Side-chain replacements in a minibinder against acylphosphatase

The starting design is a 90-residue minibinder that lays its second and third helices against a mostly helical patch of an acylphosphatase from Comamonadaceae. Every structure and every shift in binding described here is computed, not measured.

Target sequence: MDQRDETALQTRLVRVRGRVQGVGYRYACVQQARALGITGWVRNRADDSVEAMLQGNPIQLASMCQWMEHDVPAARVERIDVDEVRPPPPRLDRFEQRPSE

Starting design: NSKYPTAEEFLRAFIEFIKENDPGLYEKYKDSFENLLKAIKMNGFDLDSKEDRKRFLRYTKIAFDELIKEMKDKEKAKEFLKKLKKKLLN

This is the structural model for those sequences.
Amino acid sequence: MDQRDETALQTRLVRVRGRVQGVGYRYACVQQARALGITGWVRNRADDSVEAMLQGNPIQLASMCQWMEHDVPAARVERIDVDEVRPPPPRLDRFEQRPSE
Amino acid sequence: NSKYPTAEEFLRAFIEFIKENDPGLYEKYKDSFENLLKAIKMNGFDLDSKEDRKRFLRYTKIAFDELIKEMKDKEKAKEFLKKLKKKLLN
Repeated sequence: MDQRDETALQTRLVRVRGRVQGVGYRYACVQQARALGITGWVRNRADDSVEAMLQGNPIQLASMCQWMEHDVPAARVERIDVDEVRPPPPRLDRFEQRPSE
Repeated sequence: NSKYPTAEEFLRAFIEFIKENDPGLYEKYKDSFENLLKAIKMNGFDLDSKEDRKRFLRYTKIAFDELIKEMKDKEKAKEFLKKLKKKLLN
């Protein structure tokens, strides 16, 4: 059962740079985010980065961001930028890949 | 013949500490704890491996720090987590 509006959820926009495209990064993000109960999306960007929007509480987001920086198989992350999005966008129901931009 | 707790055993010990010492915080994050347990299982941390002990501690560090910030008795929680971590450090 999903709890709504009892606890403020955060939304973070993440940009990951390095050897992160063509290595299964987005697929791995989908699996990890779903296990953590995070909603949002992930996509490739034309500048070779990966961009993600992550919605969850601080506990979920902390684990996800640490994993995205350090533990994605086959990836080599050189830089991760994390920004809180305010005002928060509408809550999504799932975590999915989105088309490359 | 394992010398170390499993990653699941480690996390459950900290969750039980929270449940016993700060039931309100436990209820607030109950679903998040189940999700974190699922994620740890999926990542396949083998704490008999020194590398995986380091990866596991890094993976959980910020989440545990955030939980401690919200606990009623932060000092007691820090001390409990320190004792748990000693089981993973040589």

On binder helix 2, Ala39 and Met42 rest against the target's stretch from Gln31 to Leu36, while binder Ser32, Asn35 and Asn43 supply hydrogen bonds. On helix 3, Tyr59 and Ile62 lie against the target, and Arg55 and Arg58 form salt bridges with target Asp71. Each variant makes one replacement in the parent sequence, meaning the best binder so far, and is compared with it. Only improvements are carried forward.

Q: Which direction does predicted binding move with Asn43 to Ser?

A: Sharply downward. Asn43 hydrogen-bonds to target Gln32 and Trp67, and serine is probably too short to bridge them. The variant cannot be placed on the target with confidence.

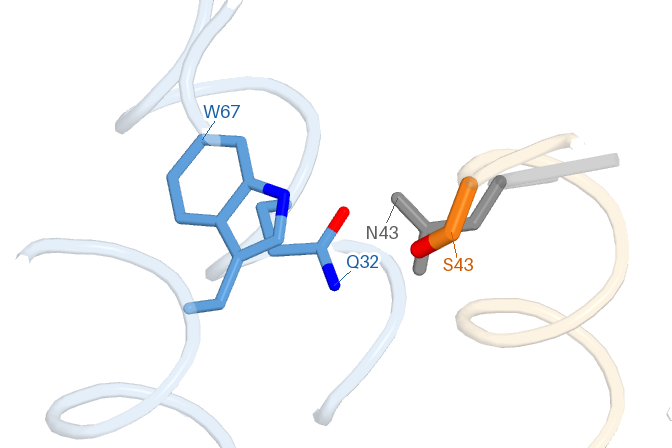
Asn43 to Ser near target Gln32 and Trp67, with the old side chain gray, the new one orange and target residues blue. Throughout, dashed lines are the polar contacts of just the one model drawn; the description keeps to bonds found in a majority of the models.

Q: Is the Met42 to Thr variant a predicted improvement over the parent sequence?

A: No, it is a long step backward. Met42 lies across target Gln31, Gln32 and Ala35, a surface that short, branched threonine probably cannot cover. No reliable bound arrangement emerges.

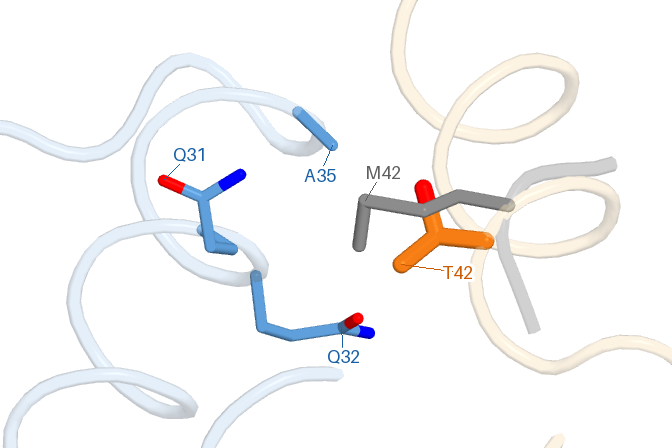
Met42 to Thr, with target Gln31, Gln32 and Ala35.

Q: What is the binding outcome of Arg58 to Leu?

A: Impaired binding is predicted. Leucine keeps the backbone hydrogen bond to target Gln66 and the contact with target His70, but loses the salt bridge to target Asp71. Its added packing against that glutamine apparently does not make up for the missing charge.

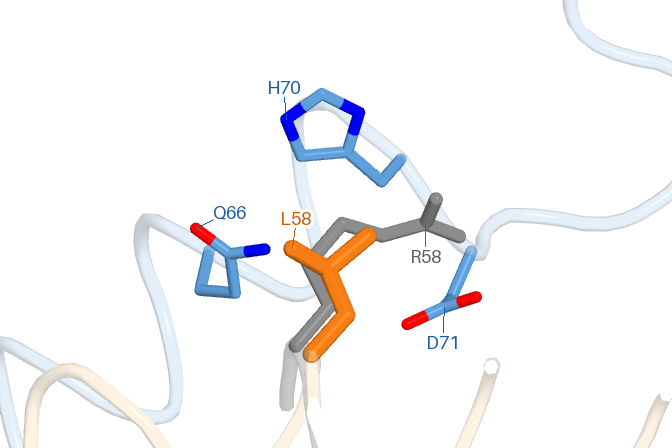
Arg58 to Leu, with target Gln66, His70 and Asp71.

Q: Does the Arg55 to Thr variant show enhanced predicted affinity over the parent sequence?

A: No, greatly diminished. The salt bridge to target Asp71 gives way to a glancing contact, although binder Arg58 gains packing against target Gln66. Losing a long, positive side chain near an acidic one may contribute.

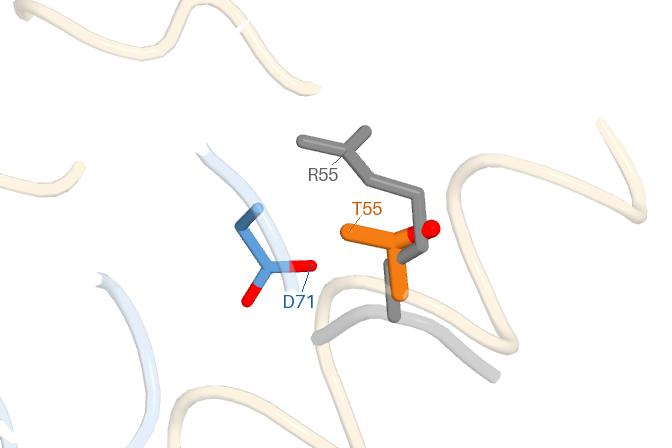
Arg55 to Thr, with target Asp71.

Q: Is the design expected to be a worse binder after Ser32 to Ala?

A: Yes, it is expected to bind worse. Removing the hydroxyl removes a hydrogen bond to Asn57, in a target loop. Alanine instead touches target Ile59 and Gln60, seemingly a poor exchange for that polar link.

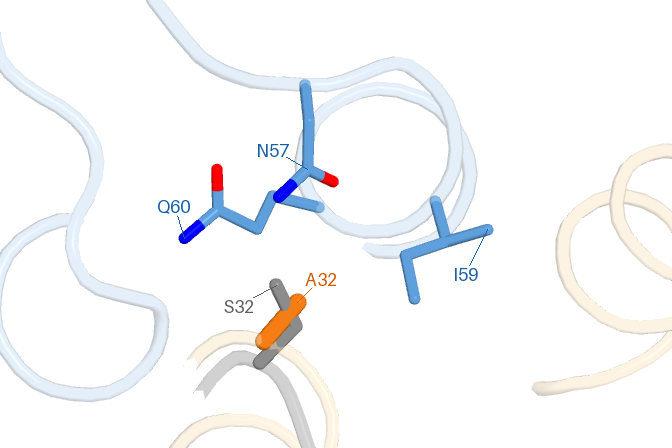
Ser32 to Ala, with target Asn57, Ile59 and Gln60.

Q: Which way does computed binding move with Met42 to Ser?

A: Steeply downward. Methionine's packing on target Gln31, Gln32 and Ala35 gives way to an uncertain placement of the binder. Like threonine, serine probably offers too little nonpolar surface.

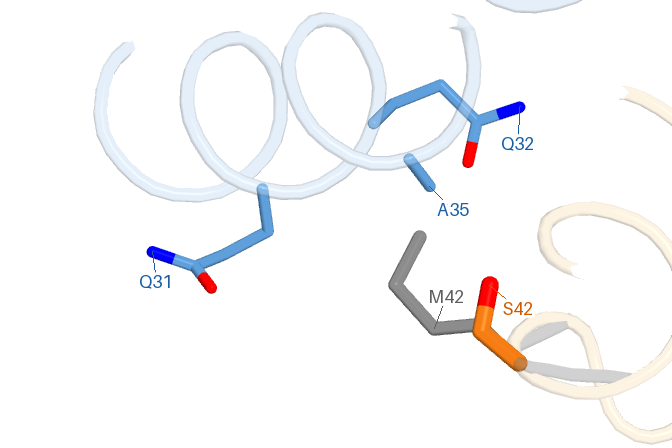
Met42 to Ser, with target Gln31, Gln32 and Ala35.

Q: Does Met42 to Ala improve on the parent sequence for binding the target?

A: No, it is a large predicted setback, again without a dependable model of the complex. Alanine is nonpolar and suits helices, so the common problem at this position appears to be losing methionine's reach across the target helix.

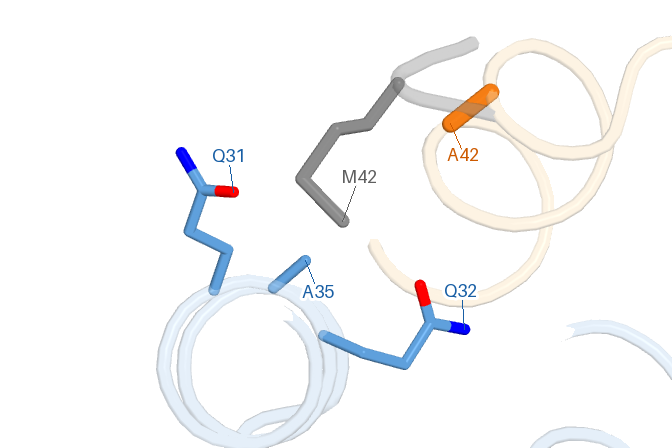
Met42 to Ala, with target Gln31, Gln32 and Ala35.

Q: How does binding fare with Asn43 to Tyr?

A: Modelled binding is severely impaired, and the binder finds no convincing position. A bulky ring probably cannot fit where the amide bonds to target Gln32 and Trp67. Together with serine, this suggests a need for a particular size and polar geometry.

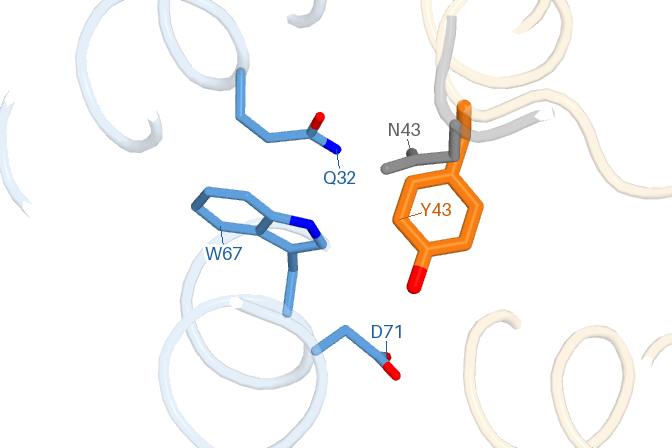
Asn43 to Tyr, with target Gln32, Trp67 and Asp71.

Q: Does Arg55 to Lys enhance computed affinity over the parent sequence?

A: No, it diminishes it. Lysine only grazes target Asp71, where arginine forms a salt bridge. The loss is smaller than with threonine, suggesting that positive charge helps but that arginine's length or shape also matters.

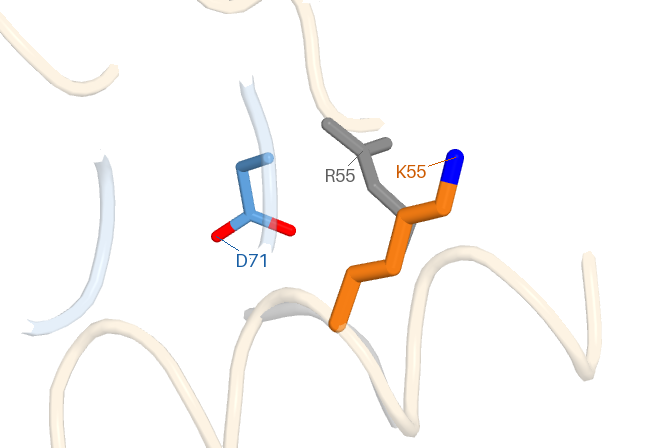
Arg55 to Lys, with target Asp71.

Q: Is the Lys83 to Glu variant a worse binder than the parent sequence?

A: No, it is predicted to bind better, and it becomes the parent sequence. Position 83 is on helix 4, where neither side chain keeps contact with the target. Elsewhere, binder Tyr59 gains a backbone hydrogen bond to target Ser63, and binder Asn43 loses its bond to target Trp67. These shifts do not clearly explain the gain.

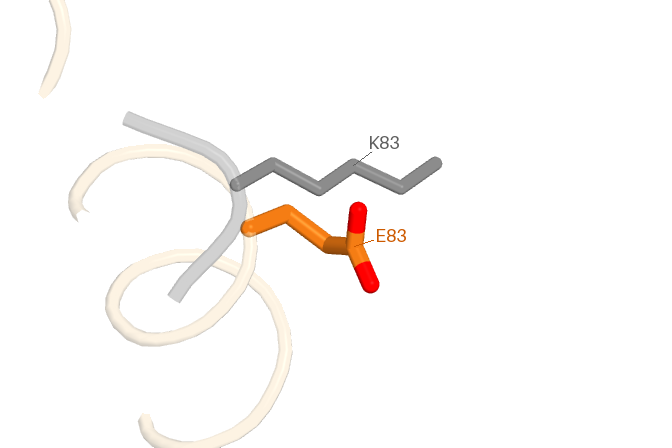
Lys83 to Glu, with no target residue close enough to draw.

Q: Which direction does predicted binding take with Ile62 to Pro?

A: Strongly upward, so Pro62 joins Glu83 in the parent sequence. Proline sits against target Ala62 and Gln66, as isoleucine does. Binder Asn43 regains its bond to target Trp67, binder Arg58 gains a backbone hydrogen bond to target Gln66, and binder Tyr59 loses its contacts with target Ser63. Proline often disrupts helices, but here it may adjust helix 3 so that neighbouring residues fit better.

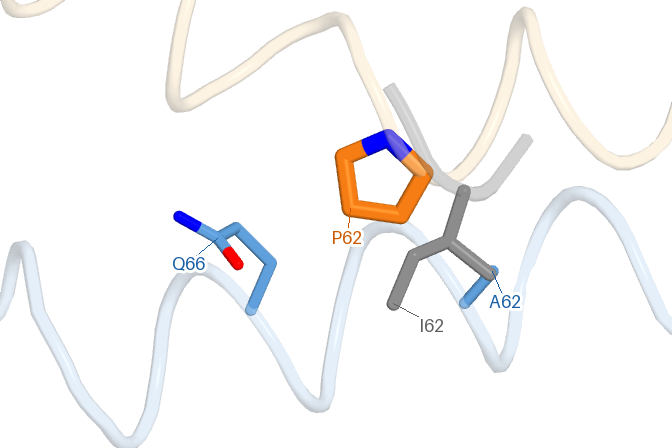
Ile62 to Pro, with target Ala62 and Gln66.

Q: Is the Ala39 to Gln variant an improvement over the parent sequence?

A: No, it is a major step backward in predicted binding. Ala39 sits against target Leu36, where there is probably little room for a longer, polar side chain. The variant's placement is too uncertain to assign new contacts.

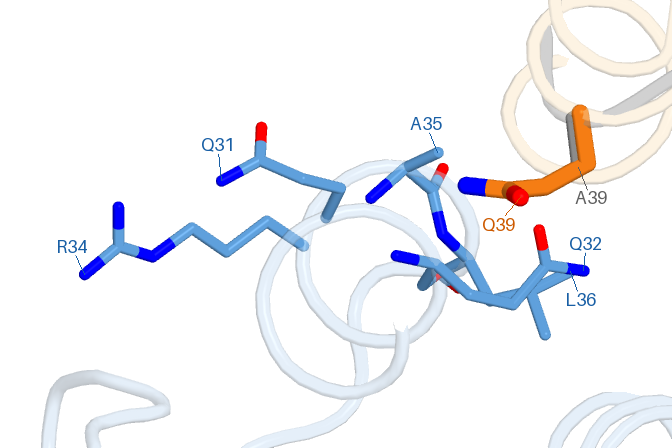
Ala39 to Gln, laid onto the parent sequence's pose, with target Gln31, Gln32, Arg34, Ala35 and Leu36.

Q: What is the computed binding outcome of Asn35 to Trp?

A: Heavily impaired binding. Asn35 touches target Leu36 and hydrogen-bonds to its backbone. Tryptophan spreads over target Ala35, Leu36 and Gly37 without making that bond, and binder Ala39 takes over from binder Lys38 in touching target Ala35. Broader contact apparently cannot replace the hydrogen bond.

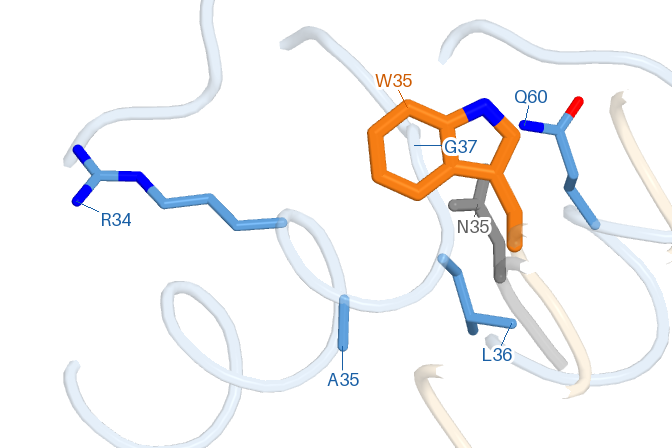
Asn35 to Trp, with target residues including Ala35, Leu36 and Gly37.

Q: Does the Asn35 to Tyr variant show enhanced modelled affinity?

A: No, much diminished. Tyrosine rests on target Leu36 and Gly37 but also lacks the bond to the target backbone. Both aromatic replacements point to the value of a compact amide here.

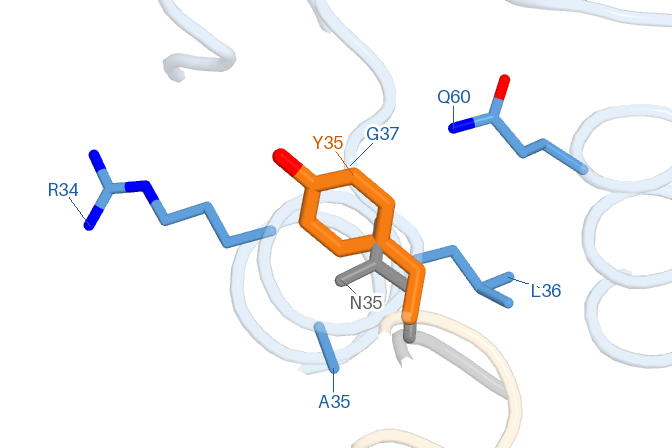
Asn35 to Tyr, with target residues including Leu36 and Gly37.

Q: Does Arg55 to Thr make a worse binder of the current parent sequence?

A: Yes, it is predicted to bind far worse. Here Arg55 only brushes target Asp71, as does threonine, so a lost salt bridge cannot explain the result. Longer-range attraction or threonine's poor suitability for helices may be involved.

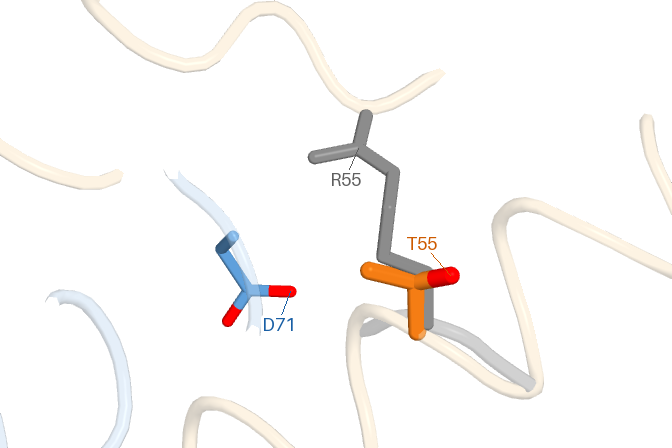
Arg55 to Thr, with target Asp71.

Q: Which way is binding expected to move with Asn43 to Asp?

A: Downward. Aspartate keeps the hydrogen bond to target Gln32 but loses the one to target Trp67. Its resemblance to asparagine may explain why it costs less than serine or tyrosine, though the neutral amide still seems the better match.

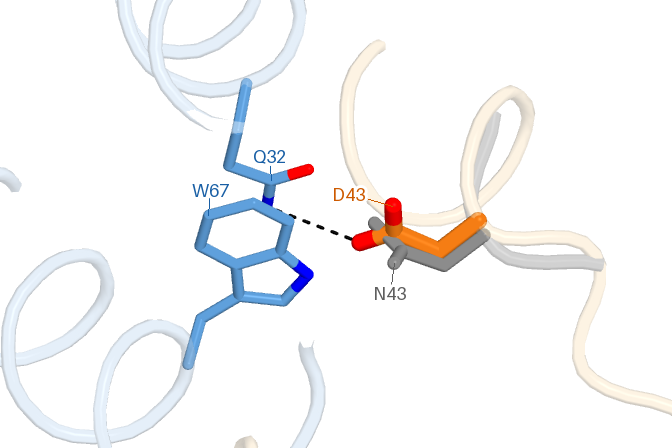
Asn43 to Asp, with target Gln32 and Trp67.

Q: Is Lys28 to Glu a predicted improvement for binding the target?

A: No, it is a big step backward. Lys28, on helix 2, has no lasting target contact, whereas glutamate touches target Arg4. Approaching an opposite charge would ordinarily seem helpful, so the contacts leave this loss unexplained.

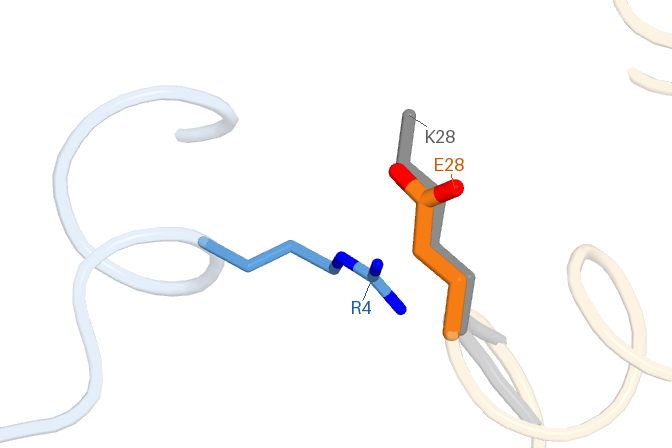
Lys28 to Glu, with target Arg4.

Q: How does modelled binding respond to Ala63 to Asp?

A: It is severely impaired, with no trustworthy placement on the target. Binder Ala63, on helix 3, lightly touches target Ile59, Ala62 and Ser63. Aspartate probably forces a charge into a tight, partly nonpolar space.

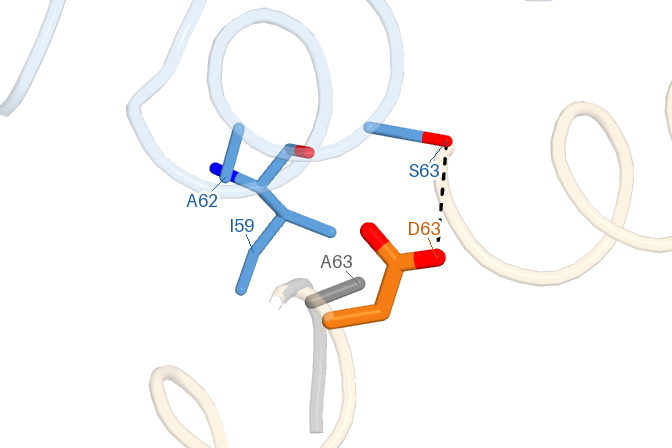
Ala63 to Asp, with target Ile59, Ala62 and Ser63.

The best design overall carries Lys83 to Glu and Ile62 to Pro. It is predicted to bind far better than the starting design, and its interface is modelled with confidence.

Final design: NSKYPTAEEFLRAFIEFIKENDPGLYEKYKDSFENLLKAIKMNGFDLDSKEDRKRFLRYTKPAFDELIKEMKDKEKAKEFLKELKKKLLN

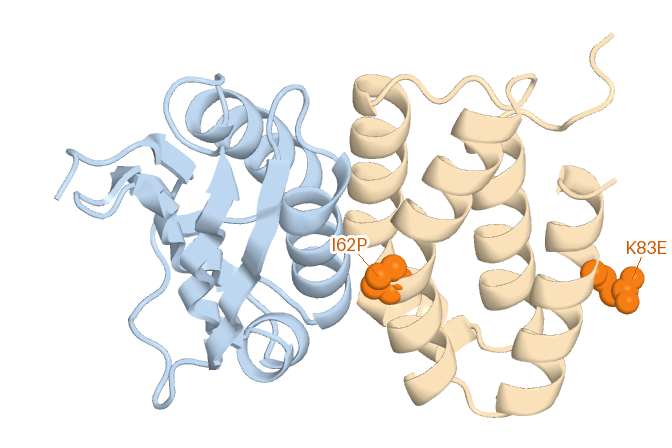
The final complex, with the target pale blue, the binder pale orange and the side chains that differ from the start as orange spheres.

Against this target, the predictions favor a binder whose helix 2 combines compact hydrogen-bonding groups with closely fitted packing. Ser32 bonds to target Asn57, Asn35 to the backbone of target Leu36, and Asn43 to target Gln32 and Trp67. Position 39 does best with small alanine, and position 42 with long, nonpolar methionine.

On helix 3, they favor arginines at 55 and 58 near target Asp71, proline over isoleucine at 62, and a small, uncharged residue at 63. Glu83 helps from outside the interface, and the proline is tested only alongside it. Binder Tyr29, Lys38, Tyr59, Glu66 and Leu67 also contact the target, but their preferences are untested.

The predictions argue against shortening binder Met42, placing aromatic rings at 35 or 43, putting larger polar groups at 39 or 63, and introducing glutamate at 28. Wherever a replacement trades its own hydrogen bond or salt bridge for extra packing, predicted binding falls.